The target is a pyridoxamine 5'-phosphate oxidase N-terminal domain-containing protein from Actinomycetes.

Target sequence: MAKSVITRITDAFYDRMRSKSAWSSATAEPVLGFDGLDGHKYALLTTYKRNGDPVPSPVWFGRSDGRLYFTTEATSPKVARMRNNPHVRIAPCAVNGKPLGSPAEGTARVLPPDEIAAAESVIAANYGSARKAYEAFGRATSVSTAYIEVTPTIGTPGT

Starting minibinder sequence: SEEEEKKKKKKEALKESKKIILEIFKEAFEDDPEFFKKIEKEVENLNREELIELVIKLKKKQPKPPDPPGFVLAILAAIYFLLKKLD

A model of the two together, with the target as the first chain:
């Protein structure tokens, strides 16, 4: 009985946290720059596999000088994907990855150690009250964190 | 006693862990608040071992994207360690 309940809860959570509309961000008509993120808590990051398949992932972010900054686990597959193919898309999204606006294209760069402090300051400015729990997790687990900068792509015809 | 203090800390950790999980679920189910209320009652009825099982299953990475936000995964991991450290 409790196992059945836990399975139901887990299935419902994953159904809600896996918005199928997230993939539409890979094919939607893009806009220029990241201003569409104003007022949004999450960004849908689309990275690409070697075969070209898109992989959408919601991220917390900060913005500065038209660029976007976020953190992720250094061993995450999305870091490997961005090192292999730095082309990405960024769209505002709900926590489940449902796009809330048009994507913008950008180029991702994994930041070297001497740029981390500045990036953390930008990201921290955009955090809510849950930042402390996230920080406690990092300290408790010694998880290595990668900092990512995304520079928006220069415009294309048709936008 | 020491045993009663430890038992009290385990009860408080369980209650706090449920609150944190339900905050995540409230955001995940924001478009269906009546469904959230059903989930809330079910989570409140879980014992410690059942809640640990739930957290482990929620941490499990699905083969299909999108991935849960890294923030959500970090909170779930913190809950797991909180519950396990009081064993």
């Amino acid at each position: 009985m409790a196992k059945s309940v836990i399975t139901r809860i887990t299935d419902a959570f994953y159904d809600r946290m896996r918005s199928k509309s997230a993939w539409s961000s890979a094919t939607a008509e893009p806009v220029l720059g990241f201003d569409g993120l104003d007022g949004h808590k999450y960004a849908l990051l689309t990275t690409y596999k070697r075969n070209g398949d898109p992989v959408p992932s919601p991220v917390w972010f900060g913005r500065s000088d038209g660029r976007l900054y976020f953190t992720t686990e250094a061993t995450s597959p999305k870091v490997a994907r961005m090192r292999n193919n730095p082309h990405v898309r960024i769209a505002p999204c709900a926590v489940n990855g449902k796009p809330l606006g048009s994507p913008a294209e950008g180029t991702a760069r994994v930041l070297p150690p001497d740029e981390i402090a500045a990036a953390e300051s930008v990201i921290a400015a955009n955090y809510g009250s849950a930042r402390k729990a996230y920080e406690a997790f990092g300290r408790a687990t010694s998880v290595s964190t990668a900092y990512i900068e995304v520079t928006p792509t220069i415009g294309t015809p048709g936008t | 006693s020491e045993e009663e203090e430890k038992k009290k800390k385990k009860k408080e950790a369980l209650k706090e862990s449920k609150k944190i999980i339900l905050e995540i679920f409230k955001e995940a189910f924001e478009d269906d608040p009546e469904f959230f209320k059903k989930i809330e009652k079910e989570v409140e009825n879980l014992n410690r071992e059942e809640l640990i099982e739930l957290v482990i299953k929620l941490k499990k990475k699905q083969p299909k994207p999108p991935d849960p936000p890294g923030f959500v995964l970090a909170i779930l991991a913190a809950i797991y360690f909180l519950l396990k450290k009081l064993d």

All structures and binding outcomes described here are computed predictions, not measurements.

## Variant 1: L46F/F71L/A74G

With L46F/F71L/A74G the modelled interface improves, and this becomes the working design. The larger F46 reaches from a binder loop to target I6. In binder helix 4, L71 keeps the old ring's contact with target W60 and adds Y42, P58 and V59, while position 74 still only grazes target Y134. The pose also shifts, bringing binder helix 1 against target S129 and A130, so no single mutation can take the credit.

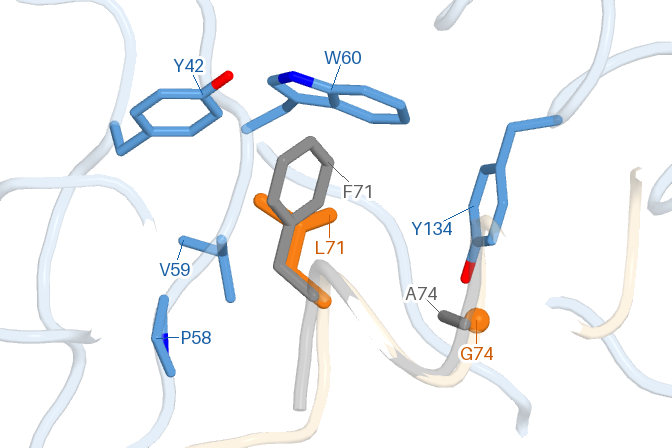
F71L and A74G near target Y42, P58, W60 and Y134, with the old binder laid onto the new pose, old side chains gray, new ones orange and target residues blue. Here and below, any dashes link polar atoms that lie close in one sampled model; the text counts only contacts that most of the models share.

## Variant 2: A28L/P68N

A28L/P68N scores far above the working design and replaces it. In binder helix 1, A28 touches target F13 and makes a backbone hydrogen bond to R16; leucine spreads across target F13, R16, M17, V95 and N96. In the binder loop, N68 gives up proline's contacts with target A22 and W23, so fuller nonpolar packing at 28 is the likelier source of the gain.

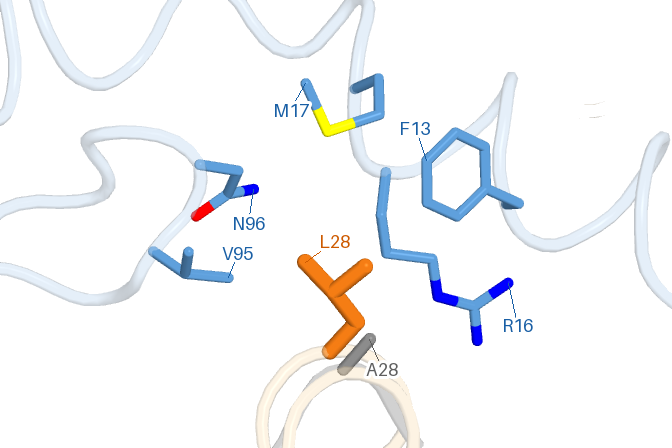
A28L among target F13, R16, M17, V95 and N96.

## Variant 3: F25L/L28A

The predicted effect of F25L/L28A is strongly negative. Either side chain at binder position 25 meets target I9 and F13, but A28 retains only F13 from leucine's broad patch. This supports the case for L28 without isolating it.

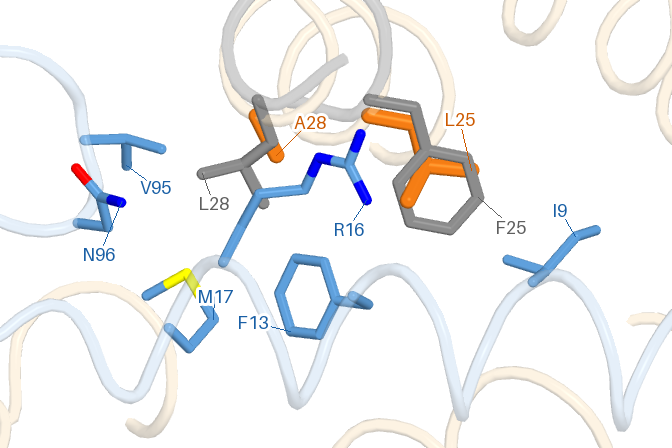
L28A and F25L beside target I9, F13, M17 and V95.

## Variant 4: K19T/K57T/A78E

K19T/K57T/A78E is a much poorer predicted binder. Binder T19 loses a faint contact with target S129, and T57 sits more firmly against target I6 and T10. In helix 4, E78 trades target Y134 and F137 for A130 and A133. Placing a charge against this nonpolar surface is plausibly the main cost.

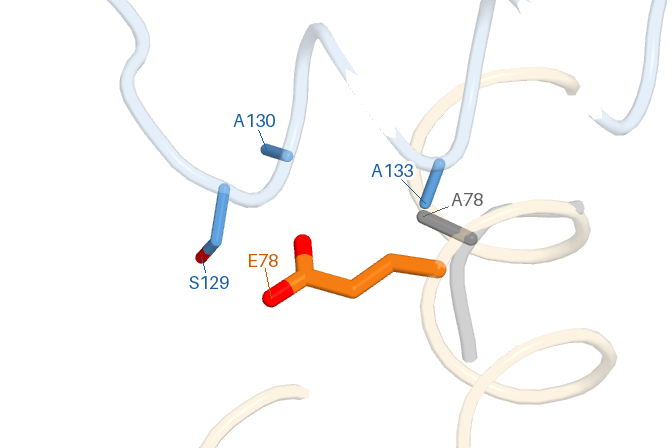
A78E near target S129, A130 and A133, with the old binder laid onto the new pose.

## Variant 5: F35P/L54F

F35P/L54F is predicted to destabilize the complex. In binder helix 3, F54 adds target T10 to leucine's contacts with I6 and I9. Binder P35, however, loses target A12, and proline, lacking a backbone hydrogen-bond donor, may disturb helix 2.

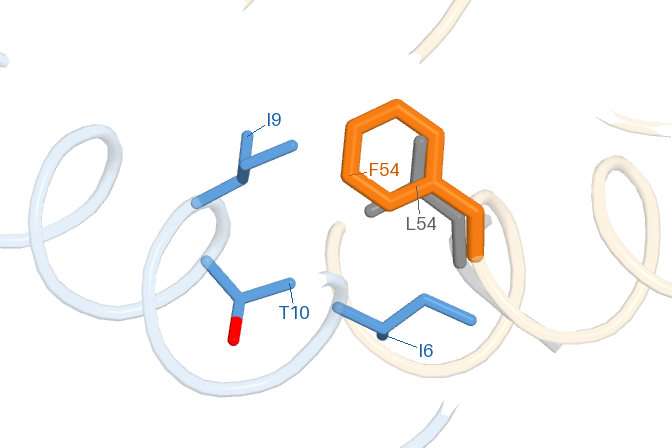
L54F beside target I6, I9 and T10.

## Variant 6: F29I/L71F

With F29I/L71F the modelled interface deteriorates. Binder I29 keeps target F13 and R16 but loses A12. Binder F71 adds target V59, Y134 and a backbone hydrogen bond with V95. Elsewhere, binder L58 and P63 lose contacts along target F13, Y14 and M17, which may outweigh those additions.

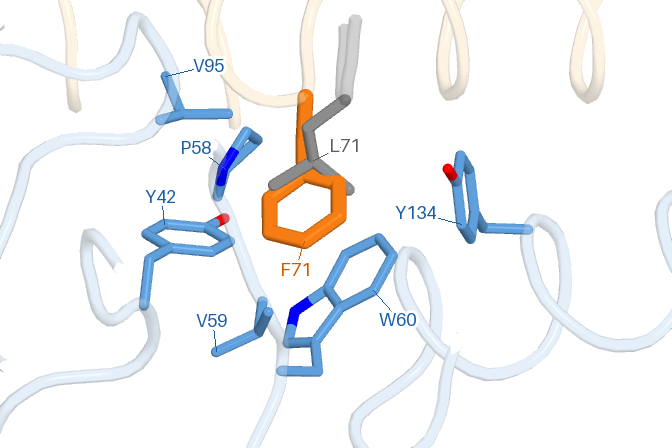
L71F among target Y42, V59, W60, V95 and Y134.

## Variant 7: F46L/I75A

F46L/I75A scores far below the working design. Binder L46 no longer holds target I6, and A75 in helix 4 leaves target W60 and only brushes Y134. Both mutations remove hydrophobic contact, and either could account for the drop.

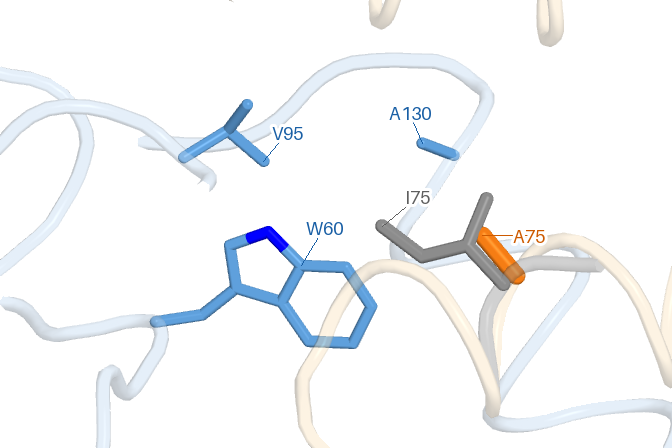
I75A near target W60, V95 and A130.

## Variant 8: L71T/A78Y

The predicted effect of L71T/A78Y is negative. The binder's smaller, polar T71 keeps target W60 and gains Y134, but loses Y42 and P58. Binder Y78 meets target A133 instead of Y134 and F137, suggesting that a ring cannot settle where alanine does.

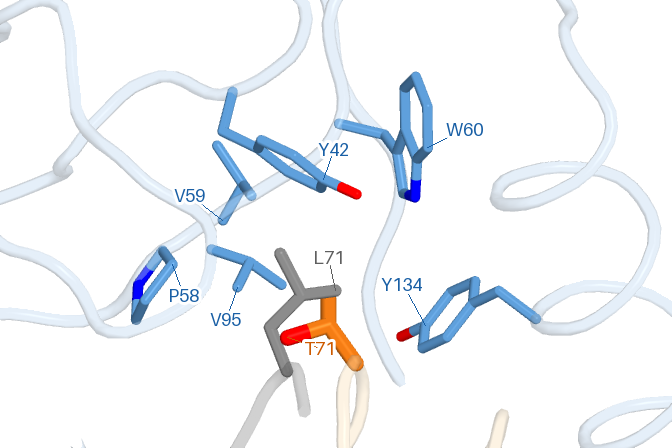
L71T beside target Y42, P58, W60 and Y134.

## Variant 9: L58N/L71Y

L58N/L71Y gives a poorer predicted binder. In binder helix 3, N58 stays against target T10 and F13 and adds a hydrogen bond to T10. Binder Y71 loses target Y42, gains V59 and Y134, and hydrogen-bonds to the backbone of target T71. The new bonds may not repay the cost of removing these polar groups from water.

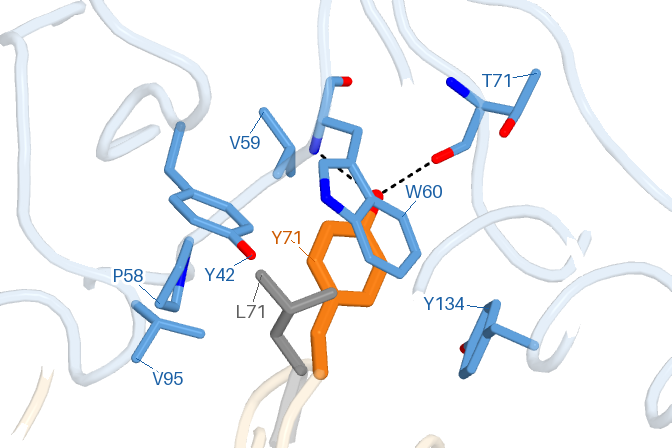
Binder L71Y among target Y42, V59, W60, T71 and Y134.

## Variant 10: I24L/N68L

I24L/N68L is predicted to stabilize the complex, and both mutations join the working design. Binder L24 firms up a marginal contact with target V95, and L68 reaches target A22 where asparagine has no stable partner. Helix 1 also gains polar links, from binder K19 to target S129 and from binder E27 to target K41 and Y42, so the benefit may be spread across several sites.

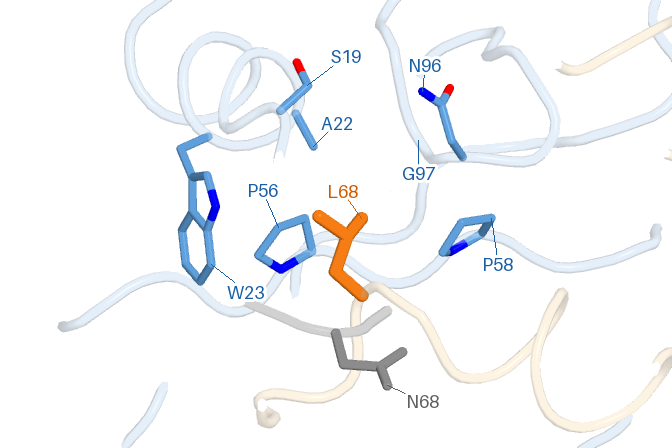
N68L near target A22, W23, P56 and P58.

## Variant 11: L28F/P63L

L28F/P63L scores far below the working design and yields no reliable binding pose. In the working design, L28 lies against target F13, V95 and N96, and P63 against target Y14, M17 and R18. Phenylalanine might overfill its site, or losing proline might loosen the loop, but there are no trustworthy new contacts to tell which.

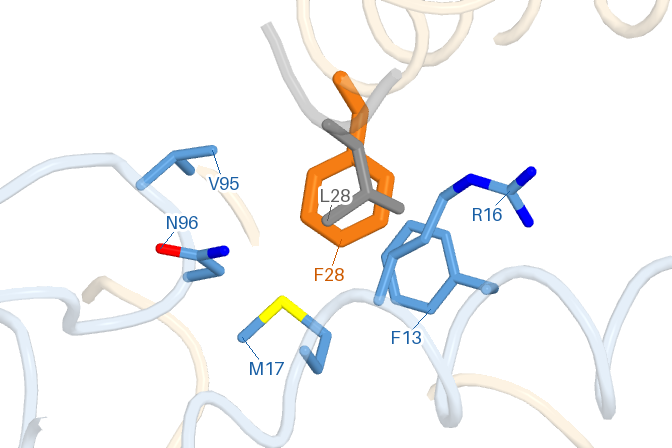
L28F with target F13, R16, M17, V95 and N96.

## Variant 12: D67L/L71Q/A77S

The modelled interface deteriorates sharply with D67L/L71Q/A77S. Binder L67 forfeits aspartate's salt bridge to target R81 and its contact with V55. Binder Q71 keeps target W60 but loses Y42 and P58, while S77 stays against target F137. The lost charge pair and thinner packing at 71 are both likely costs.

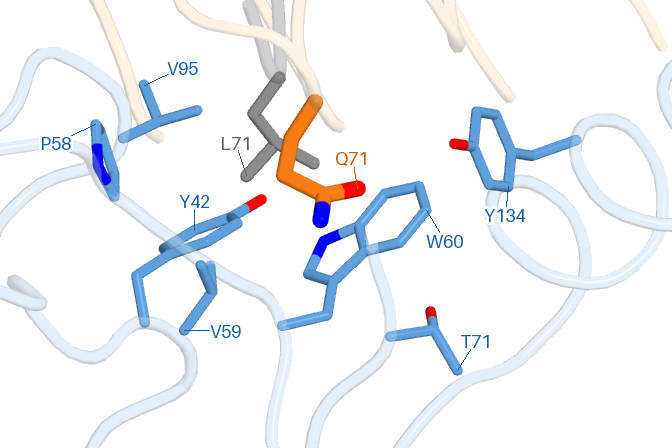
L71Q beside target Y42, P58 and W60.

## Variant 13: Q62F/A77G

Q62F/A77G is a better predicted binder and becomes the working design. In the binder loop, F62 keeps glutamine's contact with target F13 and adds M17, aromatic and sulfur-bearing neighbours that suit a phenyl ring. Binder G77 has less contact with target F137 than alanine does, making F62 the more probable contributor.

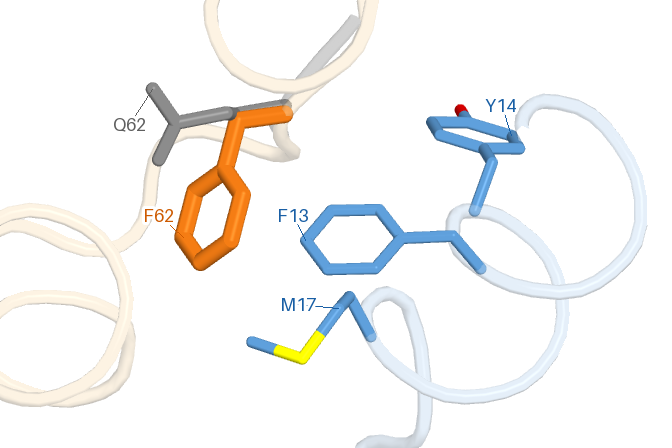
Q62F beside target F13, Y14 and M17.

## Variant 14: K61N/L68N

K61N/L68N has a negative predicted effect. Binder position 61 meets target Y14 either way. Binder L68 rests against target A22, W23 and P58 and shares a backbone hydrogen bond with P56, whereas N68 only skims that area. A nonpolar side chain here probably helps seat the loop.

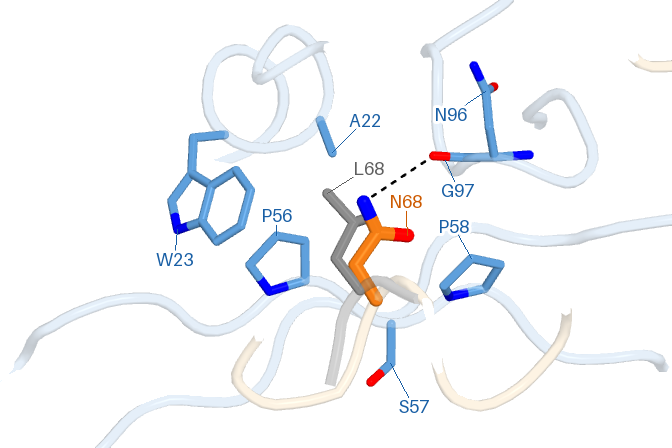
L68N near target A22, W23, P56 and P58.

## Variant 15: I39M/G74L

I39M/G74L scores below the working design. In binder helix 2, M39 touches target I9 just as isoleucine does. Binder L74 makes fuller contact with target Y134, but binder A78 loses target F137. The added bulk may prop helix 4 away from that residue.

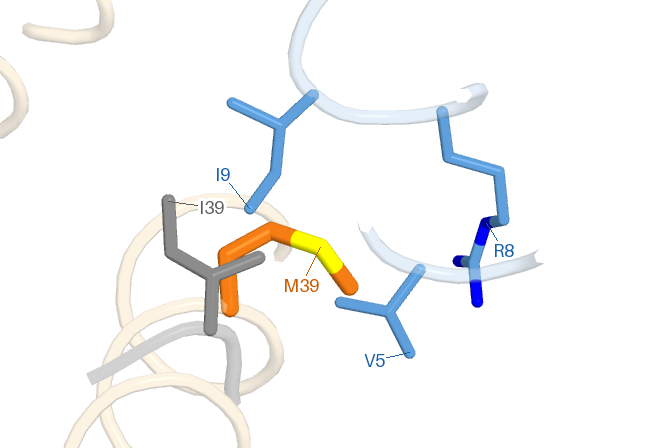
I39M beside target V5, R8 and I9.

## Variant 16: G74L/G77L

G74L/G77L is predicted to destabilize the complex. Binder L74 again engages target Y134, while L77, like glycine, scarcely reaches target F137. Binder A78 loses F137 in both variants carrying G74L, which strengthens the suspicion that leucine is too large at 74.

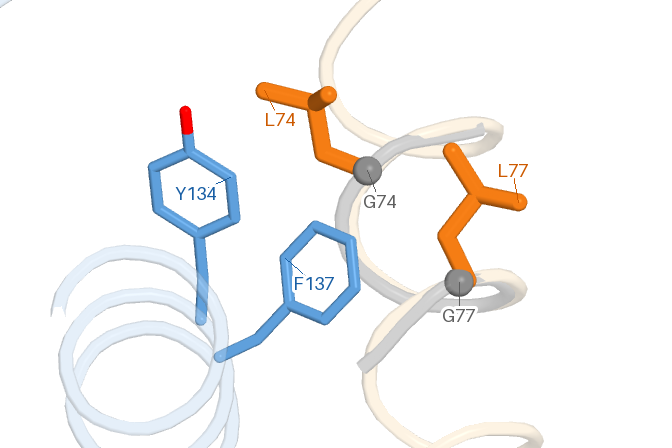
G74L and G77L opposite target Y134 and F137.

## Variant 17: F35L/A78I

F35L/A78I is a far poorer predicted binder. Binder F35 lies against target R8 and A12, whereas L35 only grazes A12 and R16. Binder I78 adds target Y134 to A133 and F137, yet binder K19 and I20 lose their hold on target S129 and A130. Lost packing at 35 and crowding at 78 are both plausible causes.

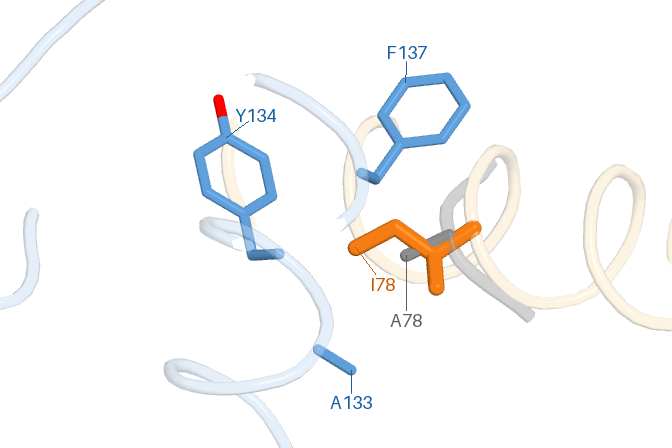
A78I beside target A133, Y134 and F137.

## The final design

Variant 13 is the best design overall and a far better predicted binder than the start. It carries I24L/A28L/L46F/Q62F/P68L/F71L/A74G/A77G.

Final sequence: SEEEEKKKKKKEALKESKKIILELFKELFEDDPEFFKKIEKEVENFNREELIELVIKLKKKFPKPPDLPGLVLGILGAIYFLLKKLD

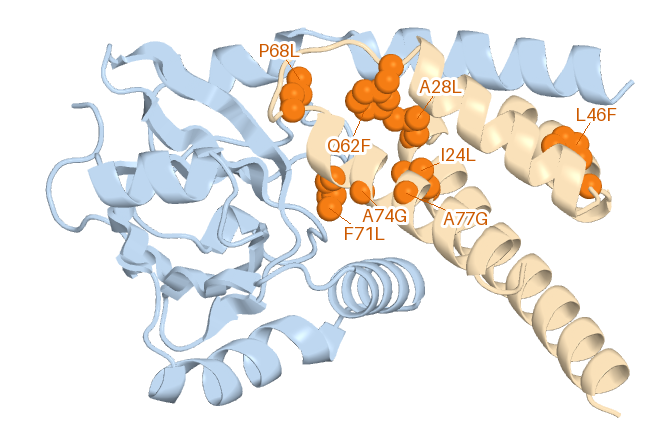
The final complex, with the target pale blue, the binder pale orange and side chains that differ from the start as orange spheres.

## What this target wants

Every variant combines mutations, so preferences at single positions are inferences. The predictions favor broad hydrophobic cover of the target's N-terminal helix: binder L28 and F62 over target F13 and M17, binder F29 and F35 around target A12, and binder F46 on target I6. They also favor aliphatic side chains on the neighbouring surface, with binder L68 against target A22 and W23, L24 against target V95, L71 among target Y42, P58 and W60, and I75 on that same tryptophan.

Opposite target Y134 and F137, small residues fare best: binder G74, G77 and A78. Acidic residues complement the target's basic side chains, with binder E27 pairing with target K41, D31 with target R16 and D67 with target R81.

The predictions argue against aromatic or polar replacements at binder position 71, bulk at 74, bulk or charge at 78, alanine or phenylalanine at 28, and trimming the hydrophobic side chains at 35, 46 and 75. A larger side chain often gains local contacts while others disappear, so each mutation is best judged across the whole modelled interface.